# Designing a minibinder against an acyl carrier protein

How can a small helical protein grip a surface where greasy side chains sit among polar and acidic ones? Covering nonpolar atoms is generally favorable, but burying a polar group without a partner has a cost. That is the problem posed by this site on an acyl carrier protein from Bacteroidota, where methionine, leucine and tyrosine lie near asparagine, histidine and several carboxylates.

Every structure and outcome here is a computational prediction, not an experimental measurement.

The target sequence, possibly one domain of the protein: MSQTDIYYRIRRILSFNFNVEDHGNLYTASLNNQLGLSPMELNLLLYHIEQSFNIKLKDGLETEVSSLNQLVSYVSHEVNRKNLN

The starting 94-residue binder: NNREGLSKAAKKEIEKLEKMRAVVKKKILVLVLKYQASINEIKKVKKESGGGGAEAEKIIAELHKKQQELQDEMAPLFEKAKALQDMIKAIEAQ

The two are predicted to dock like this:
């Protein structure tokens, strides 16, 4: 699954559950400062990602991830690791 | 994971901190799921009201207040989980 496919699926989660507008390029957007996600909303976003991609993200990611492209990279790594076994 | 060079005492302290952090994270998950339930209720109210109305706006305002209460309850738990993670990292850096 490409990083582009992962990015747009995460954008859909953001739009549907967090009222983040689904237009414009947000790839490098800060999750807190630009997207306005609180710690609660970030934890909920990670929960939705785990459910949508059927993966388990590393423990403590909620304190390490700061931007959308960084989040896409973590998700891509875990999706590809799971598929390779 | 930089634990291979750590003493037996350091590994035991990390294990203790990880158990404490796991308890805190379970409490956070409970709040996260309650927050999701509030999102679902807001969507339901909007759909059933056709997108507006004074009663629907009142219900949505009450649900937003509940969301703020959940965020306020979560904030100290999030800081505790982060502090525990930082303590683990400090031990691993020795």
């Amino acid at each position: 699954m490409s990083q582009t496919d992962i990015y747009y699926r995460i954008r859909r989660i953001l739009s549907f559950n967090f009222n983040v507008e689904d237009h414009g390029n947000l790839y490098t957007a800060s999750l807190n400062n630009q997207l306005g996600l609180s710690p609660m909303e970030l934890n909920l976003l990670l929960y939705h990602i785990e459910q949508s991609f059927n993966i388990k993200l590393k423990d403590g990611l909620e304190t390490e991830v700061s931007s959308l492209n960084q989040l896409v990279s973590y998700v891509s790594h875990e999706v590809n690791r799971k598929n390779l076994n | 994971n930089n634990r291979e060079g750590l003493s037996k005492a350091a590994k035991k302290e990390i294990e203790k901190l990880e158990k404490m952090r796991a308890v805190v994270k379970k409490k956070i998950l409970v709040l996260v799921l309650k927050y999701q339930a509030s999102i679902n209720e807001i969507k339901k109210v909007k759909k059933e009201s056709g997108g507006g109305g004074a009663e629907a706006e009142k219900i949505i305002a009450e649900l937003h207040k509940k969301q703020q209460e959940l965020q306020d309850e979560m904030a100290p738990l999030f800081e505790k989980a982060k502090a525990l993670q930082d303590m683990i990292k400090a031990i691993e850096a020795q």

The binder meets the target with two helices. All mutations are in the binder, and each mutant is made from and compared with the baseline, the best design up to that point.

## Phe78Leu

Phe78, on the binder's second helix, rests against target Pro39, Glu62 and Thr63. What happens to predicted binding with leucine here?

It likely goes up, and this mutant becomes the baseline. Leu78 only grazes target Pro39 and Asn43, and binder Tyr35, Lys43 and Met74 each lose some packing. The contacts do not explain the gain, though a smaller side chain may let the helix settle more comfortably.

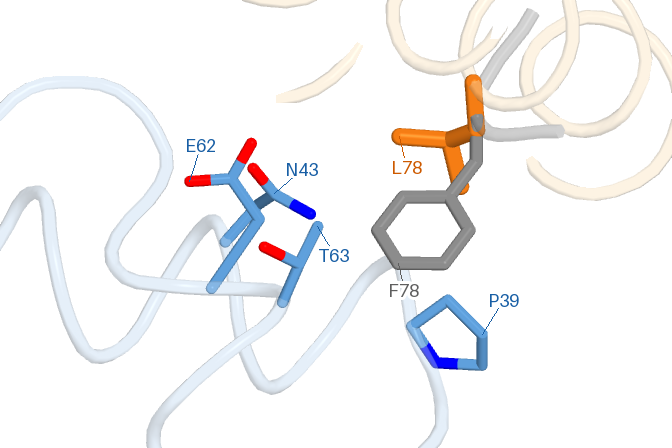
Phe78Leu near target Pro39, Asn43, Glu62 and Thr63, with the old side chain gray, the new one orange and target residues blue. Throughout, dashed lines are the polar contacts of just the one model drawn; the description keeps to bonds found in a majority of the models.

## Gln71Leu

Gln71, on the second helix, hydrogen-bonds to target Ser38 and lies against target Met40. Should Gln71Leu be considered a downgrade?

Yes, a large predicted downgrade. Leucine still meets Met40 but cannot hydrogen-bond to Ser38, which suggests that the glutamine's amide matters.

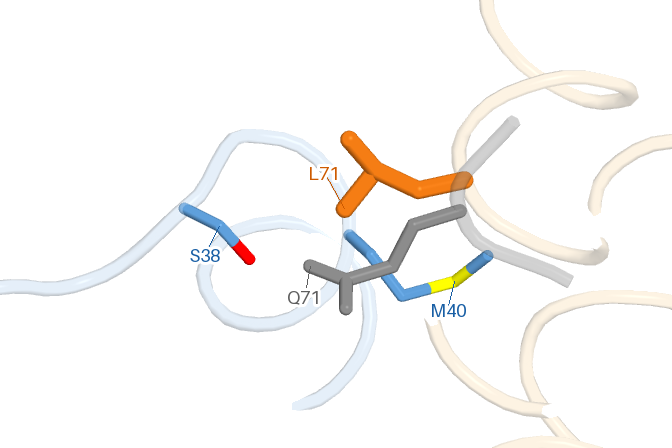
Gln71Leu beside target Ser38 and Met40.

## Leu70Met

Leu70, on the second helix, just brushes target Met40. How does methionine fare in its place?

It is predicted to fare about equally, so leucine stays. Met70 makes the same glancing contact, and the two nonpolar chains seem interchangeable in this setting.

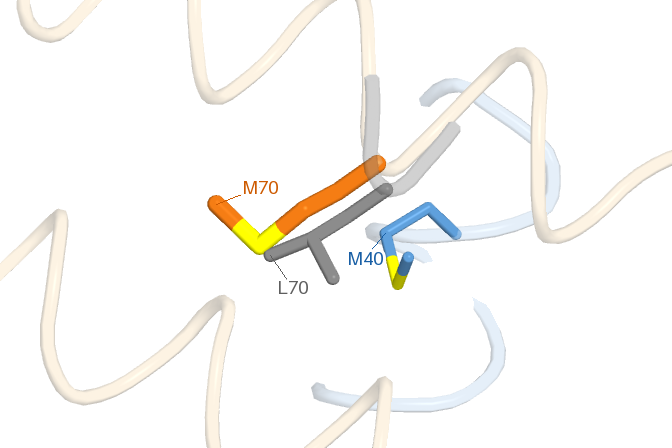
Leu70Met beside target Met40.

## Ile39Met

Ile39, on the first helix, lightly touches target Asn17 and Leu44. Is Ile39Met expected to bind more tightly or more loosely?

More loosely, in the model. Methionine makes the same light contacts, so these offer no explanation. Isoleucine's stiffer, branched shape may simply fit better.

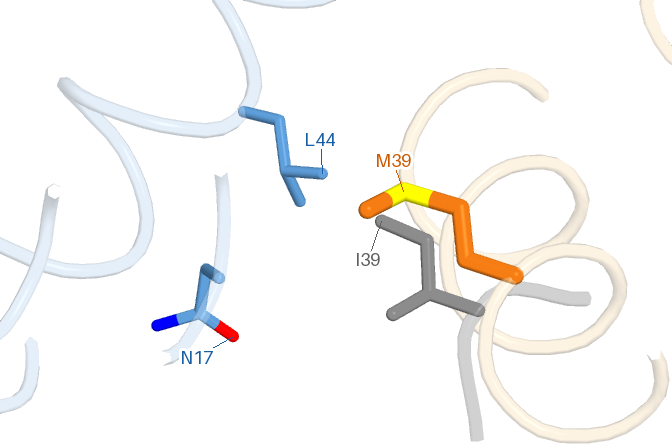
Ile39Met near target Asn17 and Leu44.

## Tyr35Ile

Tyr35, on the first helix, lies against target Met40 and Glu41. Does predicted binding go down with isoleucine?

Yes, sharply, and the binder no longer finds a reliable placement. Isoleucine probably cannot replace a broad ring whose hydroxyl can also pair with a carboxylate, as it does with Glu41 in the starting design.

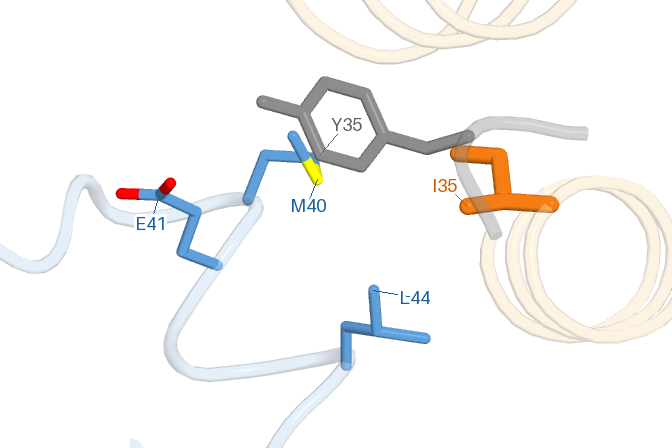
Tyr35Ile near target Met40, Glu41 and Leu44.

## Lys25His/Leu29Val/Tyr35Pro

On the first helix, Lys25 forms a salt bridge with target Asp59, Leu29 leans on target Tyr47, and Tyr35 covers target Met40 and Glu41. True or false: these mutations would boost predicted affinity.

False; it falls steeply, and no convincing complex emerges. Proline removes the ring and tends to break helices, making it a plausible culprit, but the three effects cannot be separated.

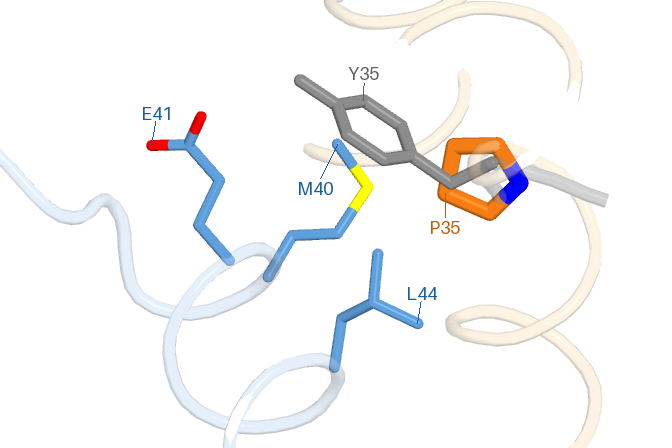
Tyr35Pro, one of the three mutations, near target Met40, Glu41 and Leu44.

## Arg21Ile

Arg21, on the first helix, also forms a salt bridge with target Asp59. What happens to predicted binding with isoleucine?

It likely stays put, and the baseline is unchanged. Ile21 has no lasting contact with the target, while binder Tyr35 regains its packing on target Leu44. The bridge appears dispensable, perhaps because binder Lys25 already pairs with Asp59.

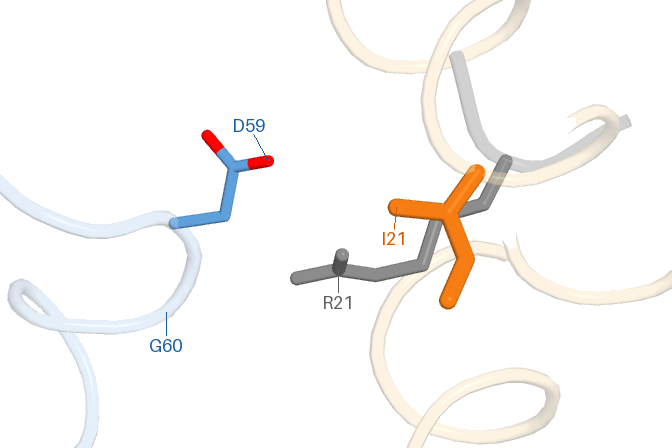
Arg21Ile near target Asp59 and Gly60.

## Glu18Asp

Glu18, on the first helix, has no consistent contact with the target. Is shortening it to aspartate a downgrade?

No, the prediction is essentially a lateral move, and glutamate stays. Aspartate keeps the charge and likewise makes no steady contact, so the interface presumably notices little.

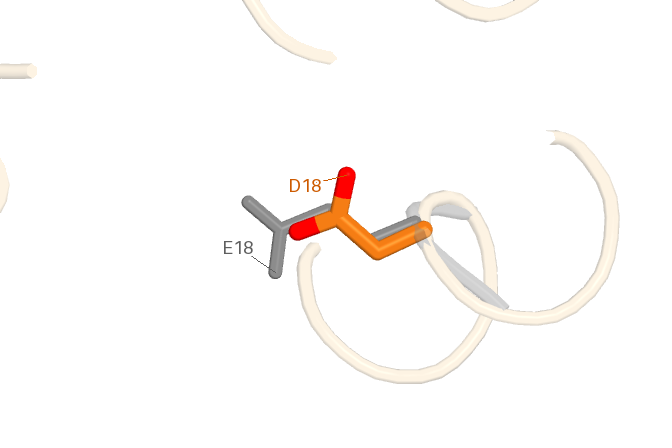
Glu18Asp, with no target residue close enough to be drawn.

## Met74Arg

Met74, on the second helix, sits against target Met40 and Asn43. How does arginine fare here?

Far worse in the prediction, which yields no trustworthy binding arrangement. A long, charged side chain is probably hard to accommodate beside the nonpolar Met40.

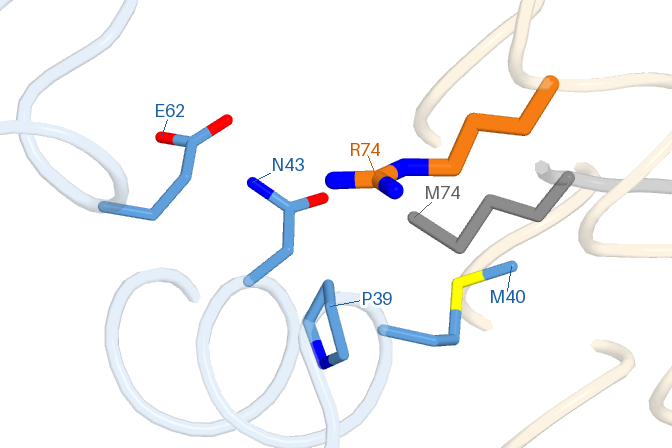
Met74Arg near target Pro39, Met40, Asn43 and Glu62.

## Ile28Gln/Gln71Trp/Met74Val

Ile28, on the first helix, grazes target Asn43. Gln71 contacts target Ser38 and Met40, and Met74 contacts target Met40 and Asn43. Is this mutant a tighter or a looser binder?

It is predicted to be much looser. Gln28 still grazes Asn43, Trp71 covers target Pro39 and Met40, and Val74 retains only Met40. Binder Val32 loses its packing on Asn43, while binder Leu78, Lys82 and Gln85 gain contacts. The hydrogen bond to Ser38 disappears, as in Gln71Leu, which could account for much of the loss.

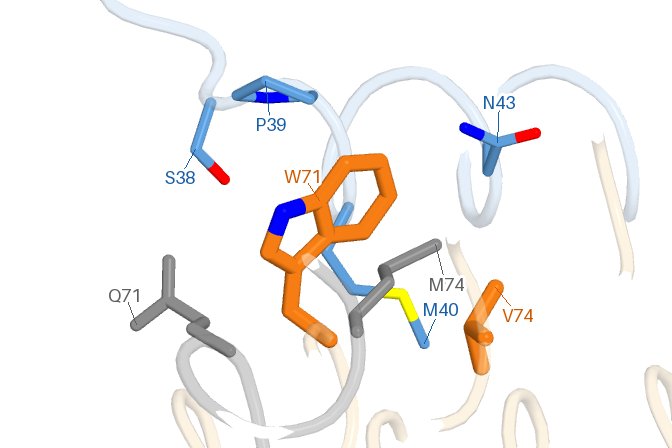
Gln71Trp and Met74Val near target Ser38, Pro39, Met40 and Asn43.

## Arg21Ser/Lys25Arg/Ile39Thr

Arg21 and Lys25 both pair with target Asp59, and Ile39 brushes target Asn17 and Leu44. Does predicted binding go down with these three mutations?

Yes, it goes down. Ser21 hardly reaches Asp59, and Thr39 loses steady contact with the target. Arg25 lies against Asp59 but pairs with target Glu62, and binder Lys89 gains a salt bridge to target Glu64. Since Arg21 is replaceable on its own, suspicion falls more on positions 25 and 39.

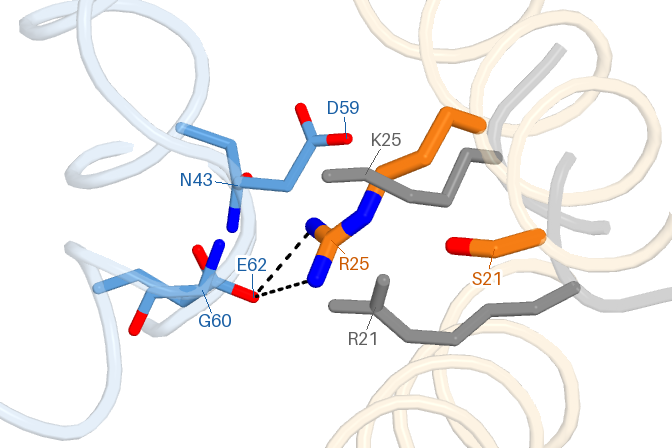
Lys25Arg and Arg21Ser near target Asn43, Asp59, Gly60 and Glu62.

## Gln36His/Ile39Leu/Met74Leu

Gln36, on the first helix, hydrogen-bonds to target Asn17 and His48 and rests on target Leu44. Ile39 brushes target Asn17 and Leu44, and Met74 meets target Met40 and Asn43. True or false: this combination would raise predicted affinity.

False; it drops a long way. His36 lies against Leu44 and His48 but makes neither hydrogen bond. Leu39 only skims Leu44, Leu74 keeps just Met40, and binder Tyr35 picks up Leu44. The missing hydrogen bonds are a likely cause, although Gln36His is never tested alone.

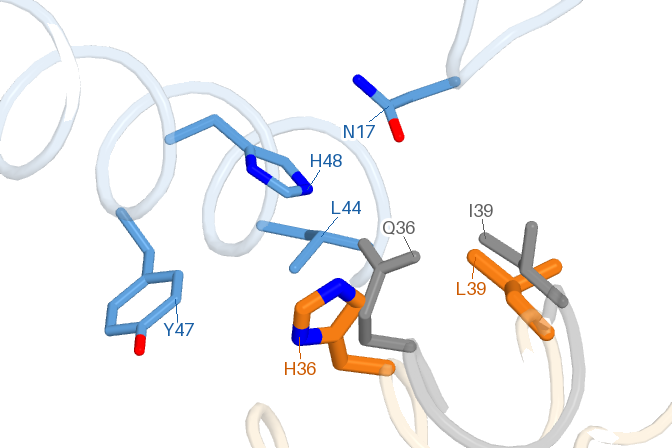
Gln36His and Ile39Leu near target Asn17, Leu44, Tyr47 and His48.

## Leu29His

Leu29 leans on the ring of target Tyr47. What happens to predicted binding with histidine?

It likely goes down. His29 still meets Tyr47, but the more polar imidazole is probably a poorer cover for that ring than leucine.

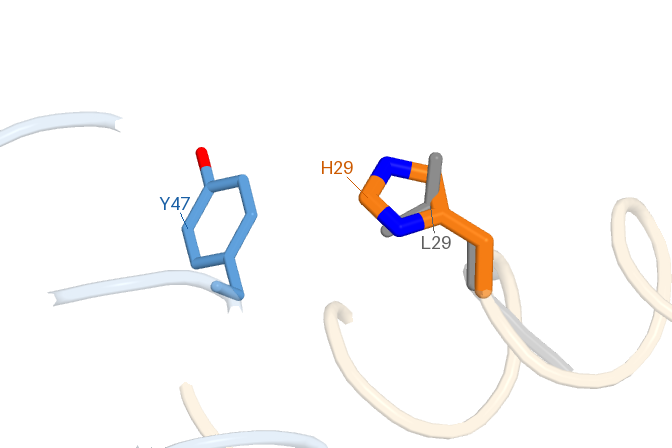
Leu29His beside target Tyr47.

## Val32Ile

Val32, on the first helix, nestles among target Met40, Asn43 and Leu44. Should Val32Ile be considered a downgrade?

No, it is a predicted upgrade and becomes the baseline. Ile32 keeps those partners and also reaches target Tyr47. Its extra carbon seems to fill spare room while preserving valine's branching.

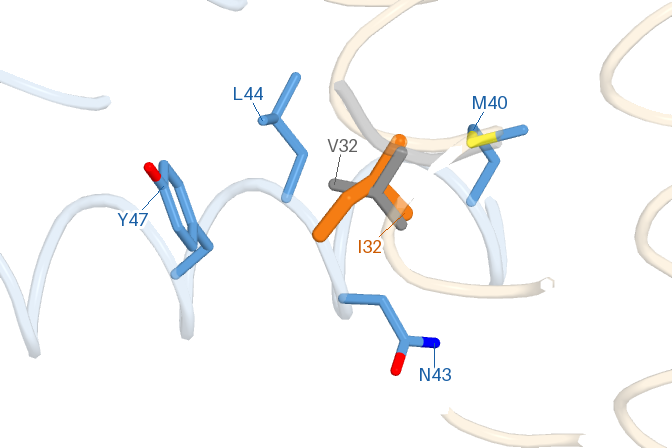
Val32Ile among target Met40, Asn43, Leu44 and Tyr47.

## Lys25Asp/Leu29Ile/Leu78His

Lys25 pairs with target Asp59, Leu29 rests on target Tyr47, and Leu78 grazes target Pro39 and Asn43. How does this mutant fare against the baseline?

It is predicted to fare worse. Asp25 puts a negative charge near target Asp59 and Glu62, Ile29 loses hold of Tyr47, and His78 settles on Pro39. Binder Arg21, Ile28 and Gln85 gain some packing, but repulsion and the lost Tyr47 contact may outweigh it.

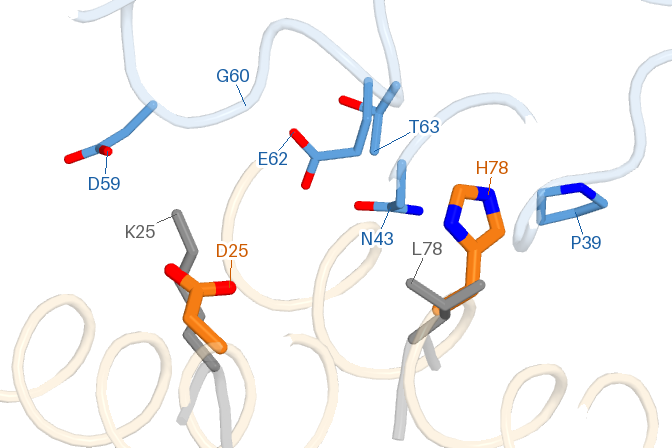
Leu78His and Lys25Asp near target Pro39, Asn43, Asp59, Gly60, Glu62 and Thr63.

## Leu70Met/Met74Gly/Gln85Met

On the second helix, Leu70 brushes target Met40, Met74 lies against target Met40 and Asn43, and Gln85 now has no lasting target contact. Is this mutant tighter or looser?

It is predicted to be tighter, and all three mutations enter the baseline. Gly74 scarcely touches Met40 and binder Ile32 loses its packing there, but binder Met70 and Leu31 now press against it. Met85 rests on target Gly60. Removing the side chain at 74 may let neighbors regroup around Met40. Leu70Met alone makes little difference in an earlier baseline, and no single mutation can be credited here.

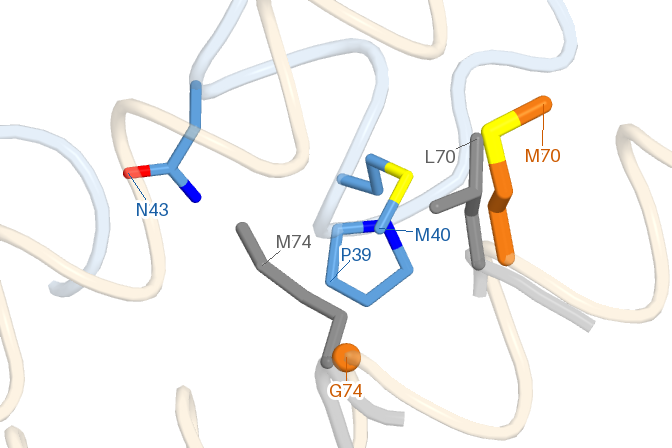
Met74Gly and Leu70Met near target Pro39, Met40 and Asn43.

## Leu31Ala

Leu31, on the first helix, now lies against target Met40. Does predicted binding go down with alanine?

No, it stays level, and leucine is retained. Ala31 only skims Met40, and binder Met70 loses its packing there too. Neither contact seems essential by this comparison.

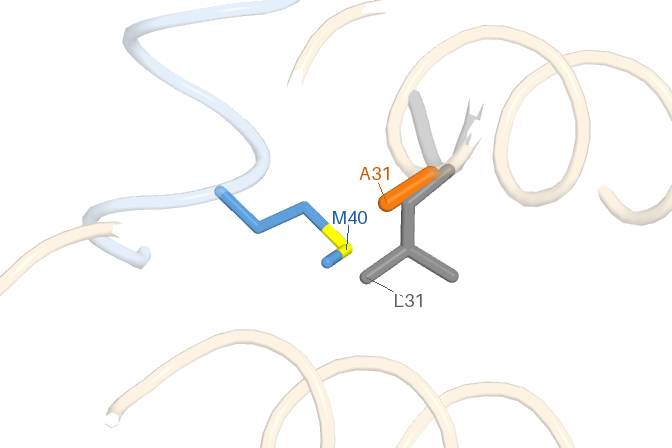
Leu31Ala beside target Met40.

## The final design

The best design carries Val32Ile/Leu70Met/Met74Gly/Phe78Leu/Gln85Met. It is predicted to bind far better than the start, with a confidently modelled interface.

Its sequence: NNREGLSKAAKKEIEKLEKMRAVVKKKILVLILKYQASINEIKKVKKESGGGGAEAEKIIAELHKKQQEMQDEGAPLLEKAKALMDMIKAIEAQ

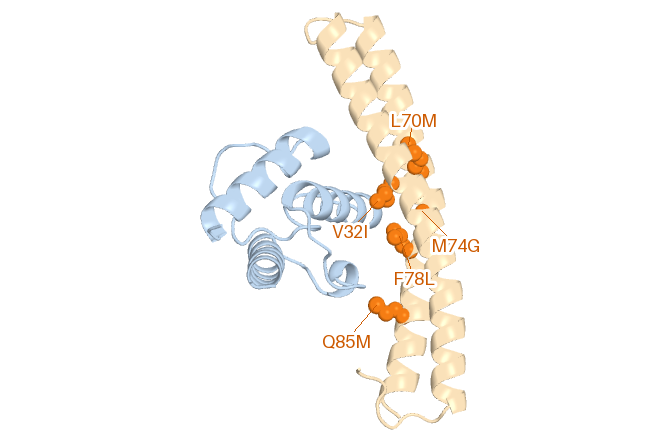
The whole final complex, with the target pale blue, the binder pale orange and side chains that differ from the start as orange spheres.

## What this target wants from a binder

The predictions favor nonpolar cover over target Met40, Leu44 and Tyr47. On the binder, that means isoleucine at 32, leucine at 29 and tyrosine at 35, whose hydroxyl also pairs with target Glu41. Isoleucine is preferred to methionine at 39, and leucine to phenylalanine at 78. Met70, Gly74 and Met85 are favored as a set.

The polar anchors appear to be binder Gln71, bonded to target Ser38, and, on less direct evidence, binder Gln36, bonded to target Asn17 and His48. Binder Lys25 suits the acidic loop around target Asp59, although it is never changed alone. Binder positions 18, 21 and 31 tolerate the single mutations tried.

The predictions argue against replacing either anchoring glutamine, removing the ring at 35, or placing arginine at 74 or histidine at 29. A negative charge at 25 also looks unfavorable.